A glutamate on a strand of the target stands out at this site, hydrogen-bonded by a cluster of serine and threonine residues from the binder. The target is an archaeal K Homology domain-containing protein, possibly just one domain of it, and the binder is a nanobody. The structures here are modeled, so read every effect on binding as a prediction and not a measurement.

Target sequence: MVNTIDMQGLRYLSLFRKITKLETRYCFLYNEILMFCVHKHDIPQALGRNGENLKKMSDILKRRVRIIQIPKGIETAKQFIQAVIAPVTFKEIEITPNELIVNAGSENKAALLGRNKRRLNEMKTIVKDFFRVEYKVI

Starting nanobody: QVQLQESGGGLVQAGGSLRLSCTTSGFTSSLYGISWFRQAPGEEREFVGRISYSGTITRYADSVKGRFTISRDNAKNTFYLQMNSLKTEDTAVYYCAAFSFSLRTWYWGQGTQVTVSS

In silico complex, binder last:
Amino acid sequence: MVNTIDMQGLRYLSLFRKITKLETRYCFLYNEILMFCVHKHDIPQALGRNGENLKKMSDILKRRVRIIQIPKGIETAKQFIQAVIAPVTFKEIEITPNELIVNAGSENKAALLGRNKRRLNEMKTIVKDFFRVEYKVI
Amino acid sequence: QVQLQESGGGLVQAGGSLRLSCTTSGFTSSLYGISWFRQAPGEEREFVGRISYSGTITRYADSVKGRFTISRDNAKNTFYLQMNSLKTEDTAVYYCAAFSFSLRTWYWGQGTQVTVSS
Repeated sequence: MVNTIDMQGLRYLSLFRKITKLETRYCFLYNEILMFCVHKHDIPQALGRNGENLKKMSDILKRRVRIIQIPKGIETAKQFIQAVIAPVTFKEIEITPNELIVNAGSENKAALLGRNKRRLNEMKTIVKDFFRVEYKVI
Repeated sequence: QVQLQESGGGLVQAGGSLRLSCTTSGFTSSLYGISWFRQAPGEEREFVGRISYSGTITRYADSVKGRFTISRDNAKNTFYLQMNSLKTEDTAVYYCAAFSFSLRTWYWGQGTQVTVSS
């Protein structure tokens, strides 16, 4: 399922297309970073030569931008979560019919929760949108 | 293809202990954990507990917390349910199970009967 949630999301996607000449329906904020999801083979074009496209988007939008690979379903959820939360790491991820559970380990749990649980809540939305399961950190 | 087989069921006195085994084969992804369920006559199948593939994530039903422990062997193809301080209400057929997201279905073992006598 693809979610472009509001008018601001449409503006982000329009700028992405103008700068990179690629189309995507996937963008979201996590930890104040705007993330665009593209197919693996499109990543170099999305970044541009020496990252010029990424830098241009960041300058225009006045925020950090990251290009990540679109998940190919639940079996690639581990790689997707790793890319979104980088450089924070986790010990294990488990997926059940209803939940995606991340064992953060004691050093990383606070970072995955974030101040006022902001990162937790952002990831809950992202995981629900891409995989239709609930997200938990332990 | 994924296969699961339980063993170790039997008759045990209340307060006793029993260990069930679940042998697994055919798993294609390390994202699969192993769940234990049980079903008493005339009741719905009930979640007992779950362990992740690497073993670092566990969850237990409230009715068995502190009495039951799920573990795995080093090869990660055999999973155990250690049942201590057994009660007559633990009497049920016990199943190990895994969920396949690609097929959107549960794989179930055949079940093993556990009977706890007073």

Numbering runs sequentially along each chain and follows no antibody scheme. The glutamate is target Glu92, and its partners are Ser52, Ser54 and Thr56 in the binder's CDR2. Nearby, binder Ile57 lies across the target's strands, while binder Arg50 pairs with target Glu94 and Glu99. Aromatic residues of CDR3 gather around target Pro97, and Leu31 of CDR1 rests against target Glu75 and Ile95.

Introduced into this binder, T56L/R59Y is a predicted setback for binding. Binder Thr56 hydrogen-bonds to target Glu92 and Asn103, and binder Arg59 forms a salt bridge with target Glu99. Leucine has no hydroxyl and tyrosine no positive charge, so either mutation could explain why the variant cannot be placed reliably on the target.

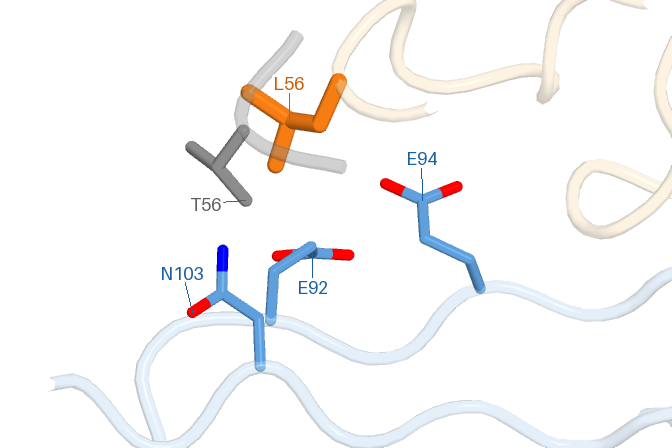
T56L is shown near target Glu92, Glu94 and Asn103, with the old side chain gray, the new one orange and target residues blue. Each close-up shows one of several predicted models, with close polar atoms joined by dashes; some don't hold up in repeat predictions, and the text doesn't count them.

The S52R/S54E mutant is expected to bind less avidly than the running best, still the starting design. Both serines hydrogen-bond to target Glu92, and their replacements yield no trustworthy complex. Arginine may be too bulky, or the added glutamate may be repelled, but this step cannot separate the two.

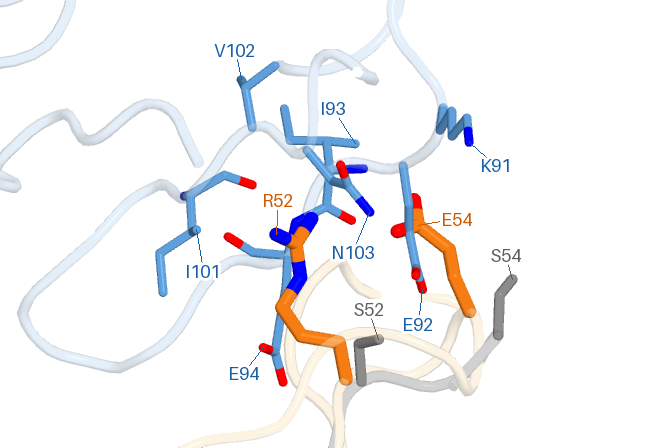
S52R/S54E is laid onto the earlier design's pose beside target Glu92, Glu94 and Asn103.

The S102D variant is compared with the running best, and its predicted binding is worse. Binder Ser102 has no lasting contact with the target and the mutant's placement is uncertain, so contacts do not explain the result. Repulsion from target Glu75 is one possibility.

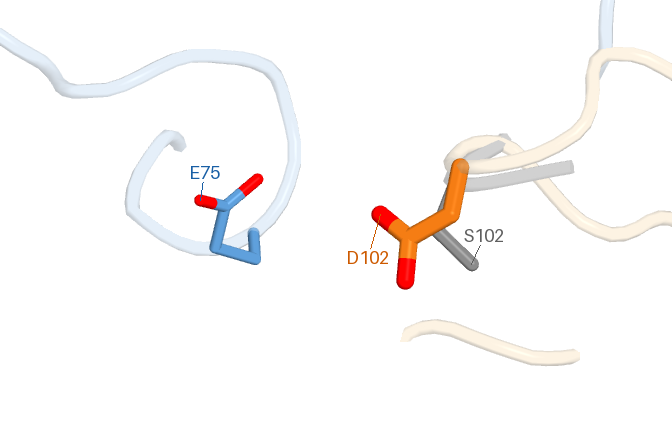
S102D is shown with target Glu75.

Here's the takeaway for S52D: predicted binding deteriorates. Binder Ser52 hydrogen-bonds to target Glu92 and lies against Glu94. Aspartate would put a negative charge beside both carboxylates, a plausible reason why no convincing bound arrangement emerges.

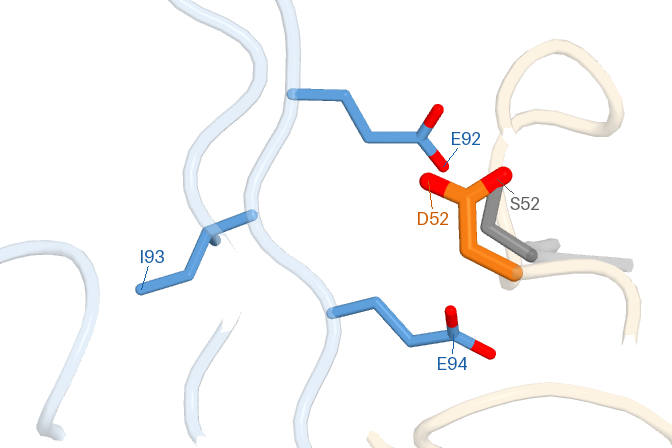
S52D is overlaid on the earlier pose with target Glu92, Ile93 and Glu94.

Introduced together, L31Y/G55Y is a computed setback for binding. Binder Leu31 nestles against target Glu75 and Ile95, while binder Gly55 only grazes target Glu92. The variant has no dependable pose. Either ring might crowd its surroundings, and losing glycine could strain the CDR2 turn.

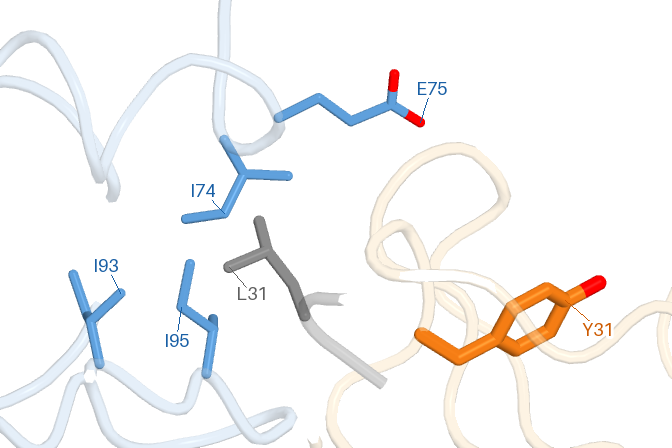
L31Y is superimposed on the earlier pose near target Ile74, Glu75 and Ile95.

The I57R mutant is predicted to bind less avidly than the running best. Binder Ile57 sits against target Glu92, Glu94, Ile101, Asn103 and Ile138, whereas the arginine variant finds no clear placement. Despite the nearby acids, this spot seems to want compact nonpolar packing more than a complementary charge.

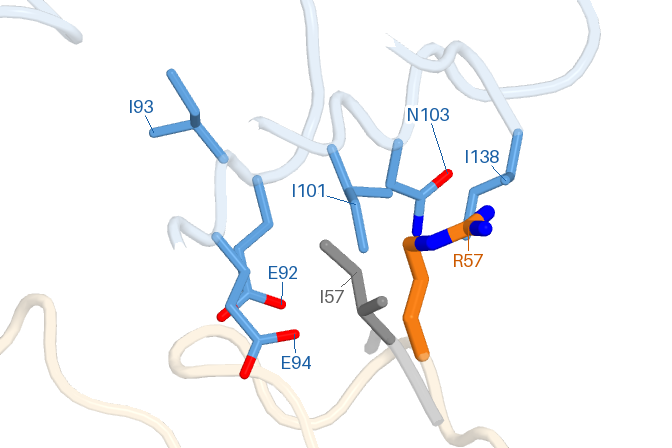
I57R is laid onto the earlier pose among target Glu92, Glu94, Ile101 and Ile138.

Set against the running best, G55K is judged worse in modeled binding. Binder Gly55 hardly reaches target Glu92, and the lysine variant's contacts cannot be trusted, so the interface offers little explanation. Both variants that replace this glycine fare worse, suggesting that the loop needs its backbone freedom.

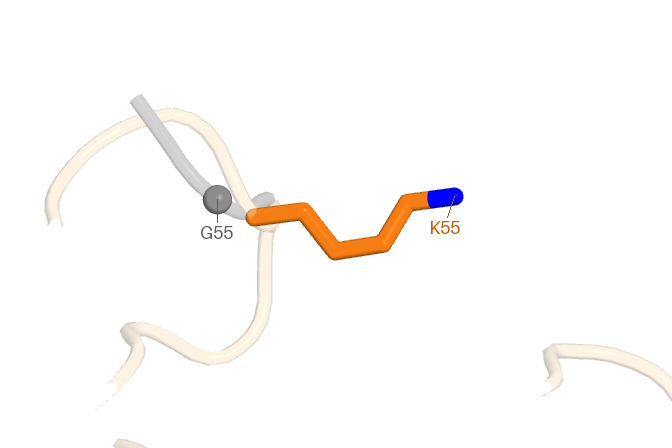
G55K is shown with no target residue close enough to draw.

For I57N, the takeaway is that predicted binding weakens. Asparagine is close to isoleucine in size, yet the complex becomes uncertain. A polar amide is presumably a poor substitute for hydrocarbon against target Ile101 and Ile138.

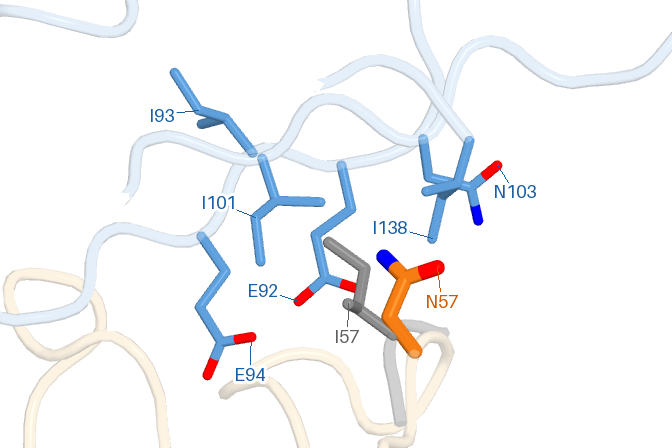
I57N is overlaid on the earlier pose near target Ile101, Asn103 and Ile138.

In this binder, R50Y/F101M is expected to set binding back. Binder Arg50 forms salt bridges with target Glu94 and Glu99, and binder Phe101 covers target Ile74, Ile95, Thr96 and Pro97. No reliable pose survives the change. The lost charge is a natural suspect, but the lost phenyl ring may matter too.

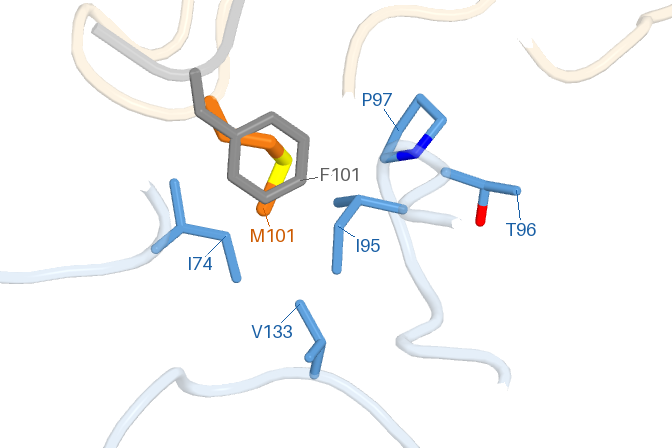
F101M is shown with target Ile74, Ile95, Pro97 and Val133.

The I57F mutant should, by prediction, bind less avidly than the running best. Phenylalanine keeps the position nonpolar, but the binder again lacks a well-defined placement. Shape therefore seems to count as well: a broad ring may not fit where isoleucine meets target Ile101 and Ile138.

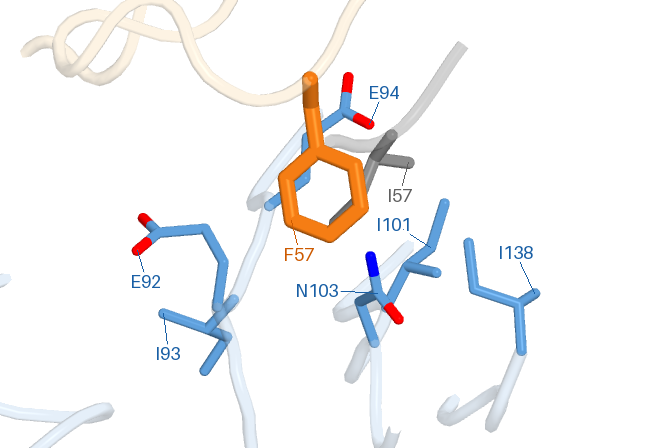
I57F is shown among target Glu92, Glu94, Ile101 and Ile138.

The I51R variant is weighed against the running best, and its computed binding is worse. Binder Ile51 only brushes target Glu94, so direct contacts do not account for the mutant's uncertain pose. This residue usually faces into the nanobody fold, where arginine could disturb the support for CDR2.

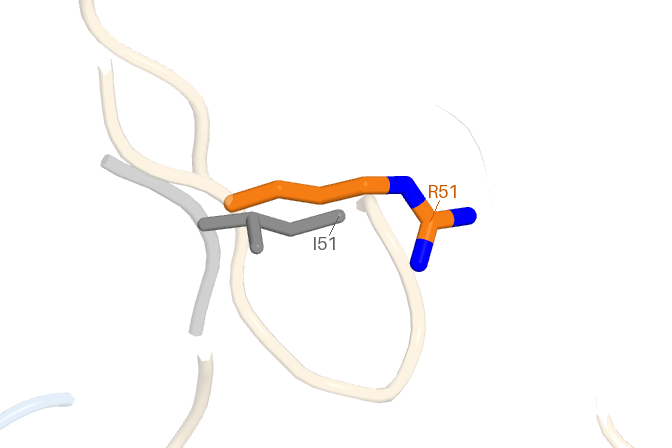
I51R is shown without target residues, none being near enough to draw.

Here's the takeaway for F99W: predicted binding improves. Binder residue 99 lies against target Pro97 both before and after the mutation. Proline stacks well on aromatic faces, and the larger indole probably covers it more fully. F99W is carried forward into the running best.

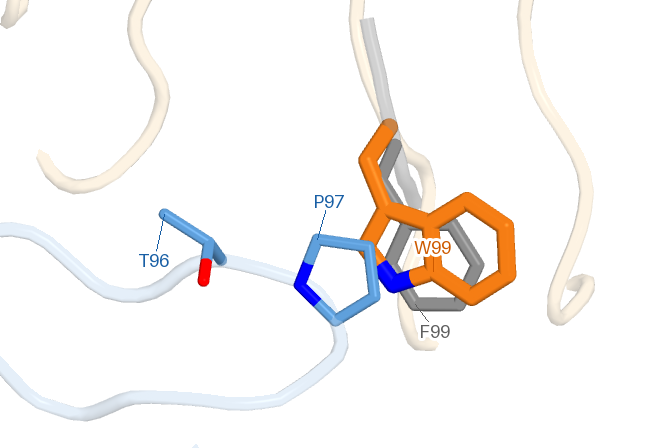
F99W is shown beside target Thr96 and Pro97.

Introduced on top of F99W, W106Y is a large predicted improvement for binding. In this background, binder Trp106 only skims target Pro97, whereas Tyr106 settles against it. Binder Tyr32 also gains contact with target Ile95. The smaller ring may fit better alongside binder Trp99, letting neighboring loops approach the target. The running best now carries F99W/W106Y.

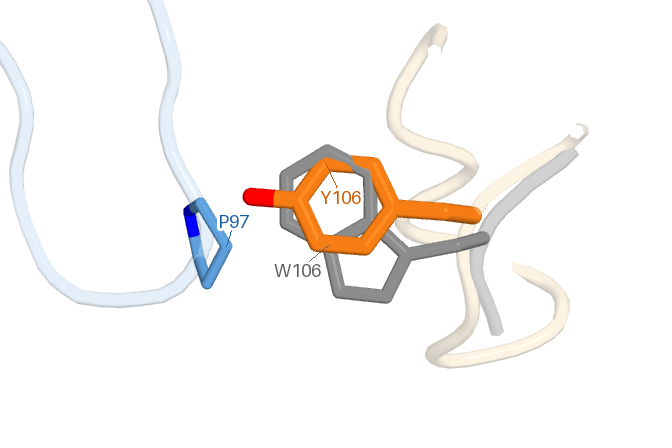
W106Y is shown beside target Pro97.

The L31D mutant is expected to bind less avidly than this running best. Binder Leu31 touches target Glu75 and Ile95, and by now shares a backbone hydrogen bond with the latter. Asp31 keeps no stable contact, and binder Tyr32 loses its hydrogen bond to target Glu75 and its packing against Ile95. Binder Phe101 shifts from target Val133 to Ile95 and binder Ile57 gains target Ile93, apparently without compensating. A carboxylate likely suits neither the acidic nor the nonpolar neighbor, and leucine stays.

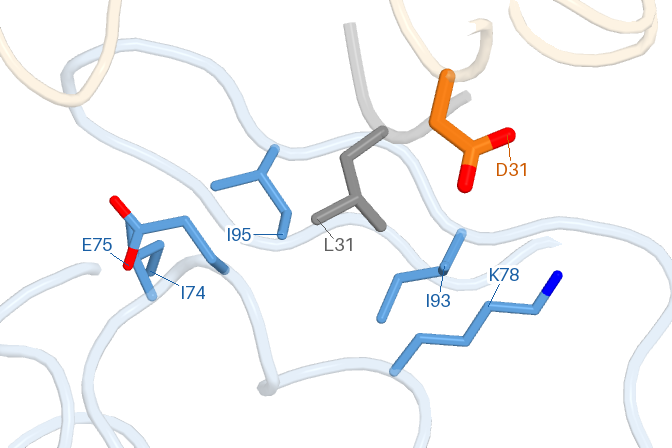
L31D is shown near target Ile74, Glu75, Lys78 and Ile95.

Compared with the running best, I57T is judged far worse in predicted binding. Binder Ile57 contacts target Glu92, Ile101, Asn103 and Ile138, while the threonine variant cannot be positioned with confidence. Threonine keeps the branching but is smaller and more polar. Together with the arginine, asparagine and phenylalanine results, this suggests that size, shape and hydrophobicity all matter here.

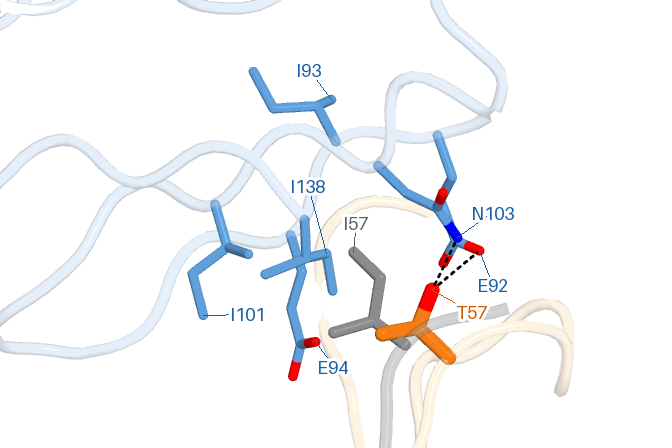
I57T is shown among target Glu92, Ile101, Asn103 and Ile138.

For S54G/F101P, the takeaway is that modeled binding improves. Binder Gly54 gives up serine's side-chain hydrogen bond to target Glu92 but keeps the backbone one. Binder Phe101 lies against target Ile74 and Val133, whereas proline meets Ile74 and Ile95. Binder Ile57 gains target Ile93, and binder Ser102 gains target Glu75. In exchange, binder Leu31 loses its backbone bond to target Ile95, and binder Tyr32 lets go of target Glu75 and Ile95. Proline may stiffen CDR3 and glycine may ease the CDR2 turn, but neither can be credited alone. Both are kept.

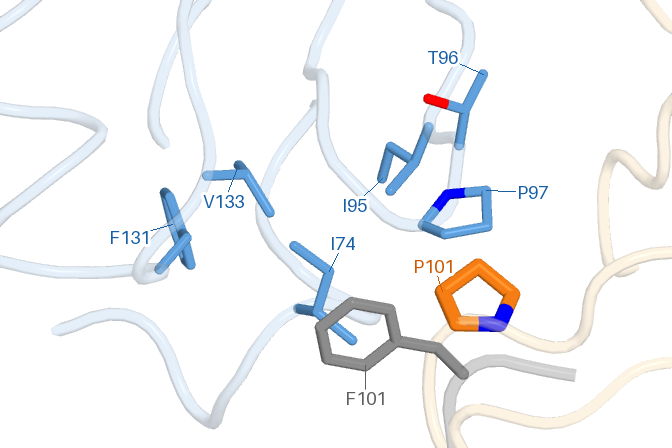
F101P is shown with target Ile74, Ile95, Pro97 and Val133.

The best design overall is S54G/F99W/F101P/W106Y, which has a confidently modeled interface and is predicted to bind far better than the starting nanobody.

Final sequence: QVQLQESGGGLVQAGGSLRLSCTTSGFTSSLYGISWFRQAPGEEREFVGRISYGGTITRYADSVKGRFTISRDNAKNTFYLQMNSLKTEDTAVYYCAAWSPSLRTYYWGQGTQVTVSS

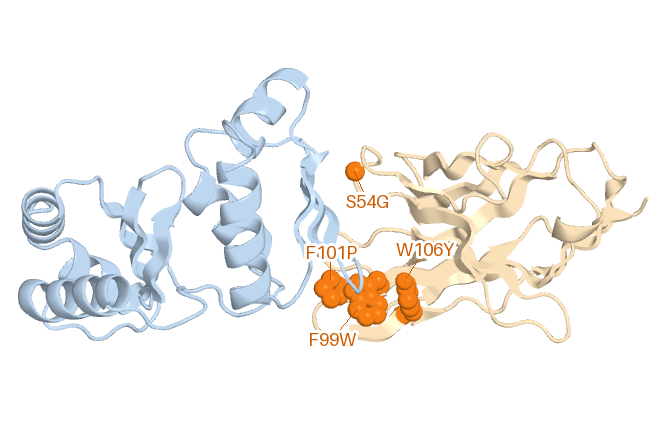
The whole final complex is shown with the target pale blue, the binder pale orange and the side chains that differ from the start as orange spheres.

Against this target, the predictions favor a binder that pairs polar recognition with well-fitted nonpolar packing. Target Glu92 is served by small, uncharged CDR2 residues: the hydroxyls of Ser52 and Thr56, and the backbone at 54 and 56. Binder Thr56 also bonds to target Asn103, and binder Arg50 supplies the positive charge for target Glu94 and Glu99. At binder position 57, isoleucine over target Ile101 and Ile138 is preferred to every replacement tried.

In CDR3, the predictions favor Trp99 and Tyr106 against target Pro97. Binder Pro101, tested only together with Gly54, offers a compact nonpolar surface to target Ile74 and Ile95. Keeping binder Leu31, Ile51 and Gly55 is also favored. The changes to avoid are aspartate at binder positions 31, 52 and 102, all near target glutamates, and positive charge at binder positions 51, 55 and 57, however acidic the site appears.